The target was the sulfur carrier protein ThiS from Actinomycetota, and the binder was an antibody Fv. Its site on ThiS comprised several strands, a short helical stretch and the neighbouring loops. All structures and binding outcomes described here were computed, not measured.

Target sequence: MRVVLNGDDTQFDDGATVRNVIDALALPAEGRGVAVAVDAEVVPRGQWESTILQEGARVEVLRAIQGG

Starting design: VH: EVQLLESGGGLVQPGGSLRLSCAASGFTFDVLEMSWVRQAPGKGLEWVSAIFVQFGRPYYADSVKGRFTISRDNSKNTLYLQMNSLRAEDTAVYYCARVDFEIDSGFDLWGRGTLVTVSS VL: QSVLTQPPSVSAAPGQKVTISCSGSSSNIGRNYVSWYQQLPGTAPKLLIYDNNKRLSGIPDRFSGSKSGTSATLGITGLQTGDEADYYCGTSEGSFATTVFGGGTKLTVL

The two are predicted to dock like this:
Amino acid sequence: MRVVLNGDDTQFDDGATVRNVIDALALPAEGRGVAVAVDAEVVPRGQWESTILQEGARVEVLRAIQGG
Amino acid sequence: EVQLLESGGGLVQPGGSLRLSCAASGFTFDVLEMSWVRQAPGKGLEWVSAIFVQFGRPYYADSVKGRFTISRDNSKNTLYLQMNSLRAEDTAVYYCARVDFEIDSGFDLWGRGTLVTVSS
Amino acid sequence: QSVLTQPPSVSAAPGQKVTISCSGSSSNIGRNYVSWYQQLPGTAPKLLIYDNNKRLSGIPDRFSGSKSGTSATLGITGLQTGDEADYYCGTSEGSFATTVFGGGTKLTVL
Repeated sequence: MRVVLNGDDTQFDDGATVRNVIDALALPAEGRGVAVAVDAEVVPRGQWESTILQEGARVEVLRAIQGG
Repeated sequence: EVQLLESGGGLVQPGGSLRLSCAASGFTFDVLEMSWVRQAPGKGLEWVSAIFVQFGRPYYADSVKGRFTISRDNSKNTLYLQMNSLRAEDTAVYYCARVDFEIDSGFDLWGRGTLVTVSS
Repeated sequence: QSVLTQPPSVSAAPGQKVTISCSGSSSNIGRNYVSWYQQLPGTAPKLLIYDNNKRLSGIPDRFSGSKSGTSATLGITGLQTGDEADYYCGTSEGSFATTVFGGGTKLTVL
């Protein structure tokens, strides 16, 4: 299936979840310090394993730069 | 020290408007979420609205949709809640609250609250 | 009319243990992390537990959290008179990034 990850067409297995996309990015700390939106809707970290992506889903993944 | 300070509460007639402010000090709004949570006198906590800072994406409780608008001003490190068409059931202490990225599943910093009273 | 159900009150003597339950559904507790808050009389809420069972820095280890299925539990051991407060559970609701709280539990230490 095709996912638009941060504006780039990316391939995942059918039935891929938000957790699968985050794991593919190989982020440290299991993706903590990361905000995710799917089709402009924020997906809390607790829902990453249960949020199944549809063909052509627009996934935005943003890391925080910690202040103060 | 790290703190949040709400202001702008007061007495207002039904149908009136108020704008609440929440000034942050000791940190910047590079956080996961800023929210407003209210508590009616003698009652429990009720989430009102959030803005997810990195996306600029606001969310609202059904009870306030269309009447309240959350916003922020990055240059002033301040969160706002514009409250229009106020009703008696909006009477509450309004807290500003933060979700930090390291925590990301709870409000780890709260202000002291500001009282809004909607009464004839 | 809280989405999350907590007992209205619990009580125990100083030095004892108490648990506070939070019952939800598959759309909230069942798929999201649970947090717990303490509200001392006349003060703002304070985060105790996040990620179901992790204590915020500075919270004594006599406070603990757990989650099973659609329910969560706050445990407090070695009760002190200063623990007398209202306690709230919180989590996200459904497919949206919105927050719901329990109705609160008043802890009395006697």

Residues are numbered sequentially along each chain. Binder residues are marked VH or VL, and unmarked residues belong to ThiS.

## Round 1

VH F101T was combined with VL R31H, S92M and G94L. VH Phe101 had rested against Gly33, Val34, Ala35 and Ala64, while VL Arg31 contacted Gln47 and hydrogen-bonded to Ser50. VL Ser92 had grazed Pro44 and Gln47, and VL Gly94 made a backbone hydrogen bond to Gln47.

The predicted grip was greatly loosened, and no reliable pose emerged. Lost aromatic packing may have contributed, but the four replacements could not be separated.

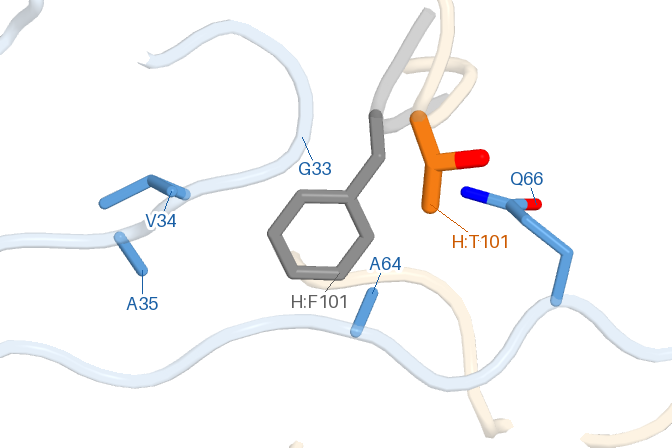
VH F101T overlaid on the earlier pose, with the old side chain gray, the new one orange, and ThiS Gly33, Val34, Ala35 and Ala64 blue. These views use one predicted model apiece and draw its polar contacts as dashes; the text follows the consensus of the predictions, so the two can differ.

## Round 2

VL R31Y and D51Q replaced the arginine beside Gln47 and Ser50 and an aspartate that formed salt bridges with Arg32 and Arg45.

The pair appeared to impair modelled binding severely. The new contacts were uncertain, but removing a negative charge opposite two arginines was a plausible cause.

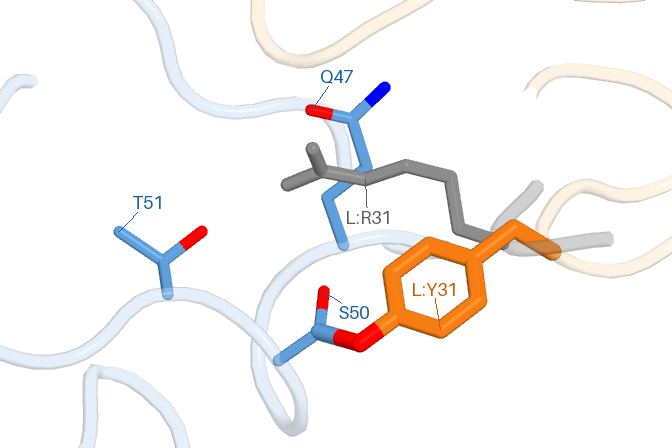
VL R31Y with ThiS Gln47, Ser50 and Thr51.

## Round 3

VH G26Y, E102P and D104V accompanied VL Y33F. VH Gly26 had no stable contact, VH Glu102 made a backbone hydrogen bond to Arg32, and VH Asp104 formed a salt bridge with Arg45. VL Tyr33 had hydrogen-bonded to Arg45 and lain against it and Gly46.

Per the model, affinity probably fell sharply, and the binder could not be placed reliably. Valine lacks the carboxylate and phenylalanine the hydroxyl, so Arg45 may have lost two polar partners.

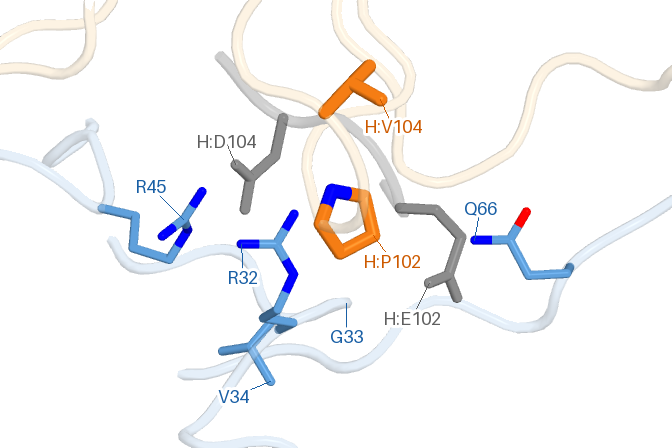
VH E102P and D104V overlaid on the earlier pose, with ThiS Arg32, Gly33, Val34 and Arg45.

## Round 4

The binder was altered by VH F52T and VL N32K. VH Phe52 had packed against Val42, and VL Asn32 had hydrogen-bonded to Gln47.

Its computed hold became much weaker, with no dependable pose. Threonine offers less nonpolar surface, and lysine cannot reproduce an amide's hydrogen bonding; either might have mattered.

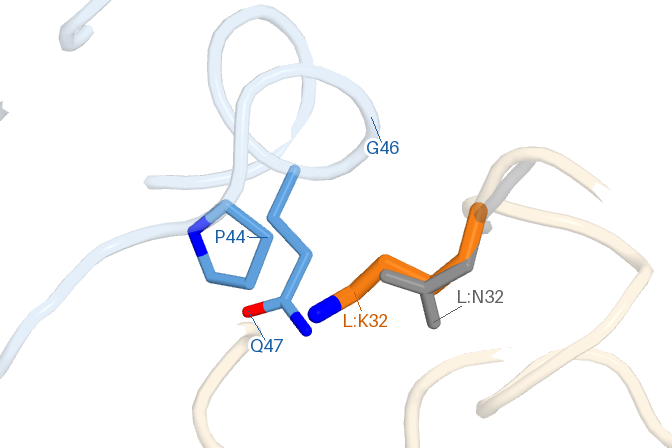
VL N32K overlaid on the earlier pose, with ThiS Pro44, Gly46 and Gln47.

## Round 5

VH Q54F and D104Q were made with VL Y33Q and S92Q. VH Gln54 had contacted Leu62, VH Asp104 and VL Tyr33 had engaged Arg45, and VL Ser92 had brushed Pro44 and Gln47.

The set appeared to impair predicted binding. The geometry was unresolved, although disturbing the partners of Arg45 was again a possible explanation.

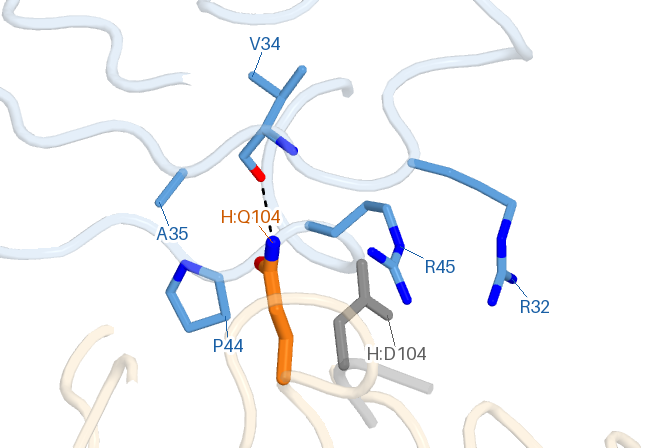
VH D104Q with ThiS Arg32, Pro44 and Arg45.

## Round 6

VL D51Q alone replaced the aspartate paired with Arg32 and Arg45.

According to the model, this probably lowered affinity greatly, leaving no trustworthy pose. The replacement was thus damaging even without VL R31Y, its companion in round 2. The longer, neutral glutamine presumably could not stand in for a carboxylate at this basic patch.

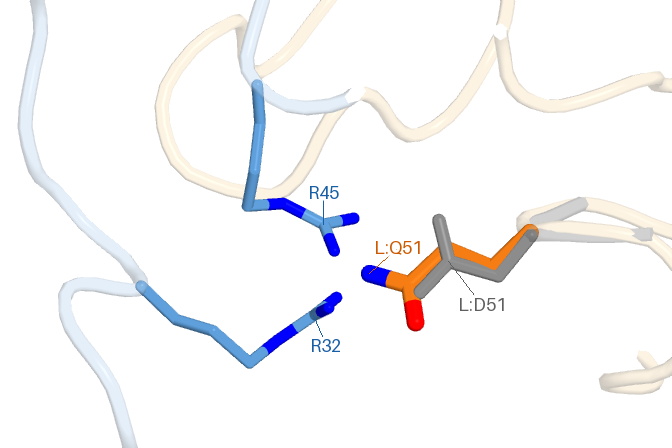
VL D51Q overlaid on the earlier pose, with ThiS Arg32 and Arg45.

## Round 7

VH F55Y was paired with VL G94P. VH Phe55 had covered Ala35, Val36, Ala37, Val42 and Leu62, and the VL Gly94 backbone had bonded to Gln47.

The predicted grip was loosened, and the pose became uncertain. A hydroxyl may have been unwelcome on the nonpolar patch, or proline may have distorted the VL loop.

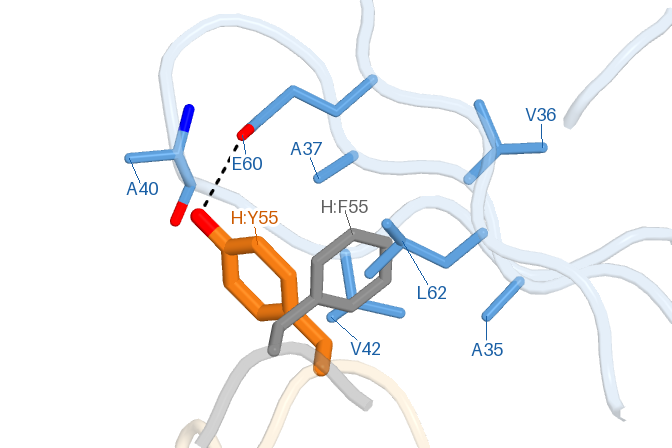
VH F55Y with ThiS Ala35, Val36, Ala37, Val42 and Leu62.

## Round 8

VH F29S replaced a CDR-H1 phenylalanine that had no lasting contact with ThiS.

It appeared to improve modelled binding, and the variant displaced the starting design as the best design so far. The serine made no lasting contact either, so the contacts did not explain the gain.

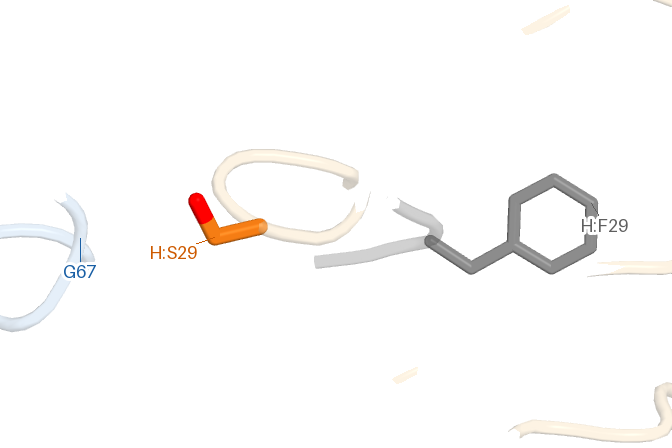
VH F29S, with the old binder overlaid on the new pose and ThiS Gly67 drawn.

## Round 9

VH F55T replaced the ring lying across Ala35, Val36, Ala37, Val42 and Leu62.

Per the model, affinity probably dropped far below that of the best design so far. No convincing pose was found. A small, polar threonine was likely unable to cover this broad hydrophobic surface.

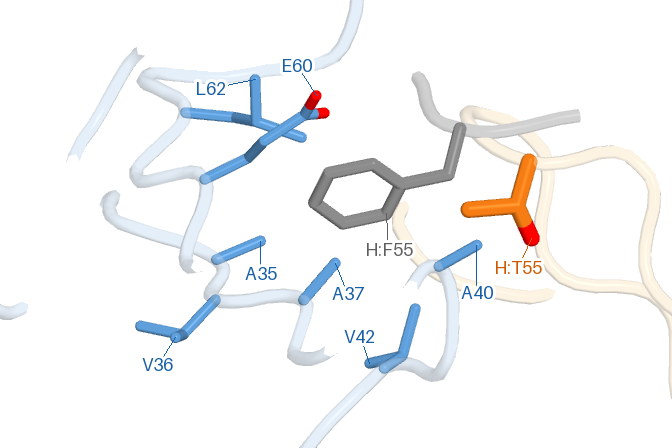
VH F55T with ThiS Ala35, Val36, Ala37, Val42 and Leu62.

## Round 10

VH F52Y and F101W altered two phenylalanines, the first against Val42 and the second against Gly33, Val34, Ala35 and Ala64.

The predicted grip was tightened, and both replacements were carried forward. Each new ring kept its predecessor's partners. Elsewhere, VL Asp51 came near the like-charged Glu30, and VH Asp104 lost its packing against Arg45 but kept the salt bridge. Larger aromatics may have covered the surface more fully, though neither could be credited alone.

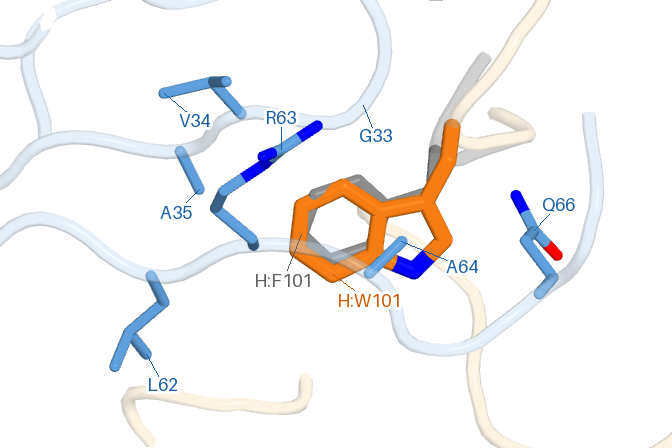
VH F101W with ThiS Gly33, Val34, Ala35, Leu62, Arg63 and Ala64.

## Round 11

VH E33Q, P58T and D100S were combined with VL S92Y. None of the three VH residues had touched ThiS consistently, and VL Ser92 had only skimmed Pro44 and Gln47.

The set appeared to improve computed binding, and all four entered the best design so far. VL Tyr92 now packed against Pro44, and VH Trp101 also reached Leu62. Aromatic rings pack well on proline, which may have helped, but so might the removal of two acidic side chains.

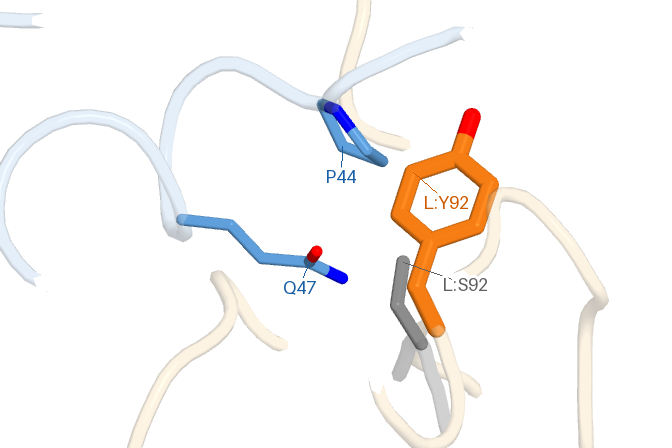
VL S92Y with ThiS Pro44 and Gln47.

## Round 12

VH S29N and Y52R replaced a serine in marginal contact with Ile65 and the tyrosine resting on Val42.

Modelled affinity probably fell steeply, and the pair was discarded. VH Asn29 had no stable contact, while VH Arg52 still met Val42. VH Phe55 lost Ala35 and Val36, VH Arg57 shifted from Val42 toward Asp39 and Ala40, and VH Leu32 gained Val42. A flexible, charged side chain in place of a ring may have unsettled the neighbouring packing.

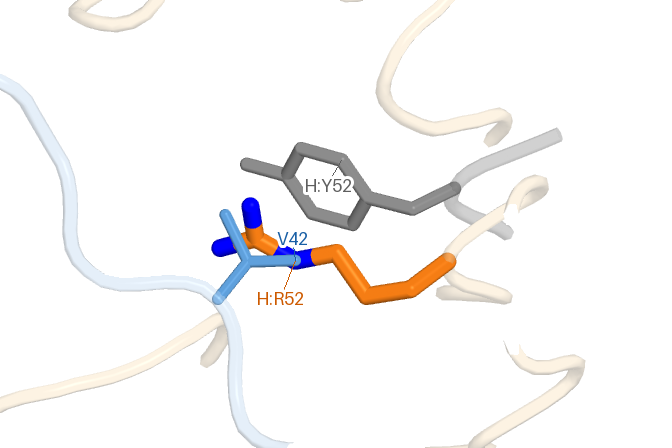
VH Y52R with ThiS Val42.

## Round 13

The binder was altered by VH F55P, at the phenylalanine spanning Ala35, Val36, Ala37, Val42, Glu60 and Leu62.

Its predicted hold was thereby greatly weakened. The proline only grazed Val42, and VH Arg57 lost its hydrogen bond to the Ala40 backbone. Like threonine, proline was probably too small for the patch, and it may also have reshaped the loop.

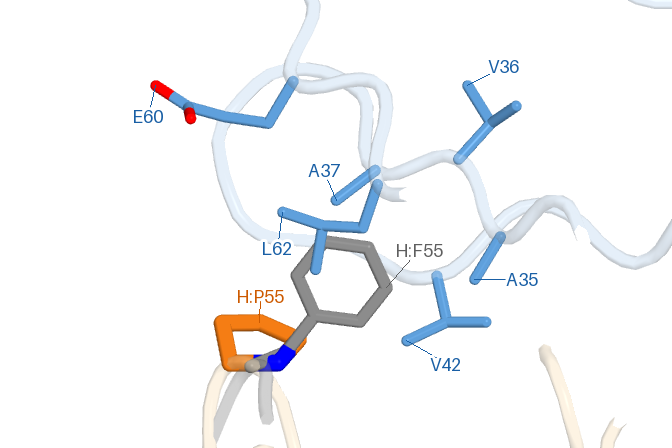
VH F55P with ThiS Ala35, Val36, Ala37, Val42, Glu60 and Leu62.

## Round 14

VH Y52R was made with VL G94N, S95V and F96P. VH Tyr52 had contacted Val42, VL Gly94 had bonded to Gln47, VL Ser95 had lightly touched Gln47, and VL Phe96 had lain against Glu41.

The combination appeared to impair predicted binding severely and gave no reliable pose. The loss of two aromatic contacts or a changed CDR-L3 backbone could have been responsible.

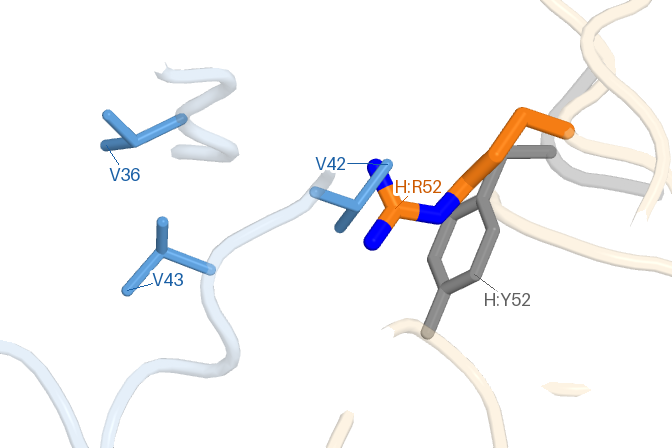
VH Y52R overlaid on the earlier pose, with ThiS Val36, Val42 and Val43.

## Round 15

VH E102T replaced a glutamate that by then only brushed Arg32.

Per the model, affinity was probably about unchanged, and the replacement was not kept. The threonine touched Arg32 just as lightly, suggesting that this side chain contributed little.

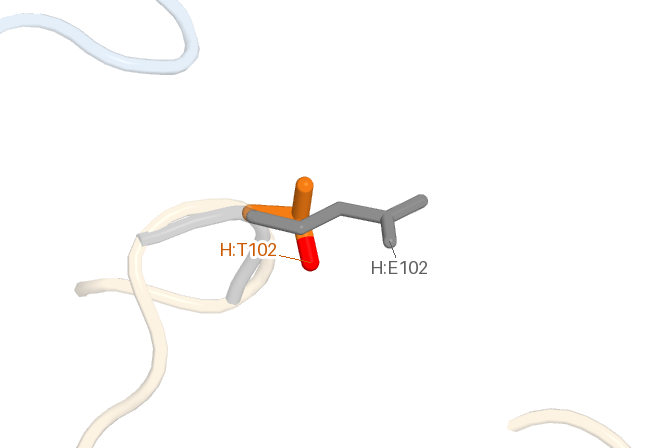
VH E102T, with no ThiS residue close enough to be drawn.

## The resulting design

The best design overall came from round 11. It carried VH F29S, E33Q, F52Y, P58T, D100S and F101W together with VL S92Y. It was predicted to bind far better than the starting design, through a confidently modelled interface.

Final design: VH: EVQLLESGGGLVQPGGSLRLSCAASGFTSDVLQMSWVRQAPGKGLEWVSAIYVQFGRTYYADSVKGRFTISRDNSKNTLYLQMNSLRAEDTAVYYCARVSWEIDSGFDLWGRGTLVTVSS VL: QSVLTQPPSVSAAPGQKVTISCSGSSSNIGRNYVSWYQQLPGTAPKLLIYDNNKRLSGIPDRFSGSKSGTSATLGITGLQTGDEADYYCGTYEGSFATTVFGGGTKLTVL

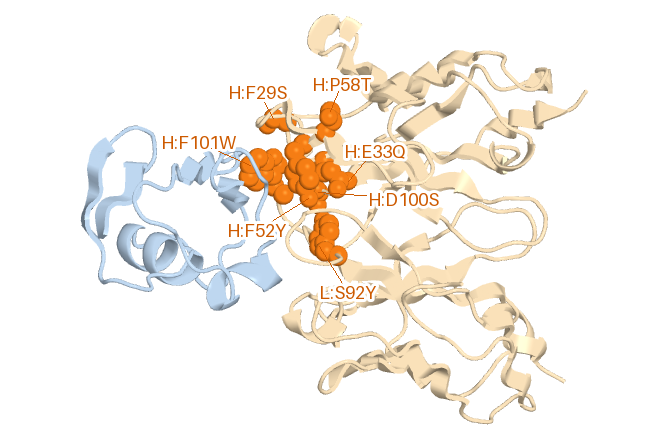
The final complex, with ThiS pale blue, the binder pale orange and the side chains that differ from the start as orange spheres.

The predictions favored large aromatic side chains over the nonpolar surface of ThiS. The clearest case was VH Phe55, across Ala35 to Ala37, Val42 and Leu62. VH Trp101 over Gly33 to Ala35 and Leu62 to Ala64, VH Tyr52 on Val42 and VL Tyr92 on Pro44 fitted the same pattern, although each arrived with other replacements.

They also favored a carboxylate at VL Asp51 opposite Arg45, accompanied by the acidic VH Asp104 and the hydrogen-bonding VL Tyr33. VL Arg31, VL Asn32 and the VL Gly94 backbone supplied hydrogen bonds around Gln47 and Ser50. VH Arg57 and VH Tyr59, never varied, held Glu41 and the adjacent backbone.

The changes to avoid were shrinking VH Phe55 and replacing the charge of VL Asp51 with a neutral amide. Combined replacements argued less directly against nonaromatic residues at VH positions 52 and 101, and against disturbing the other polar partners of Arg45 and Gln47.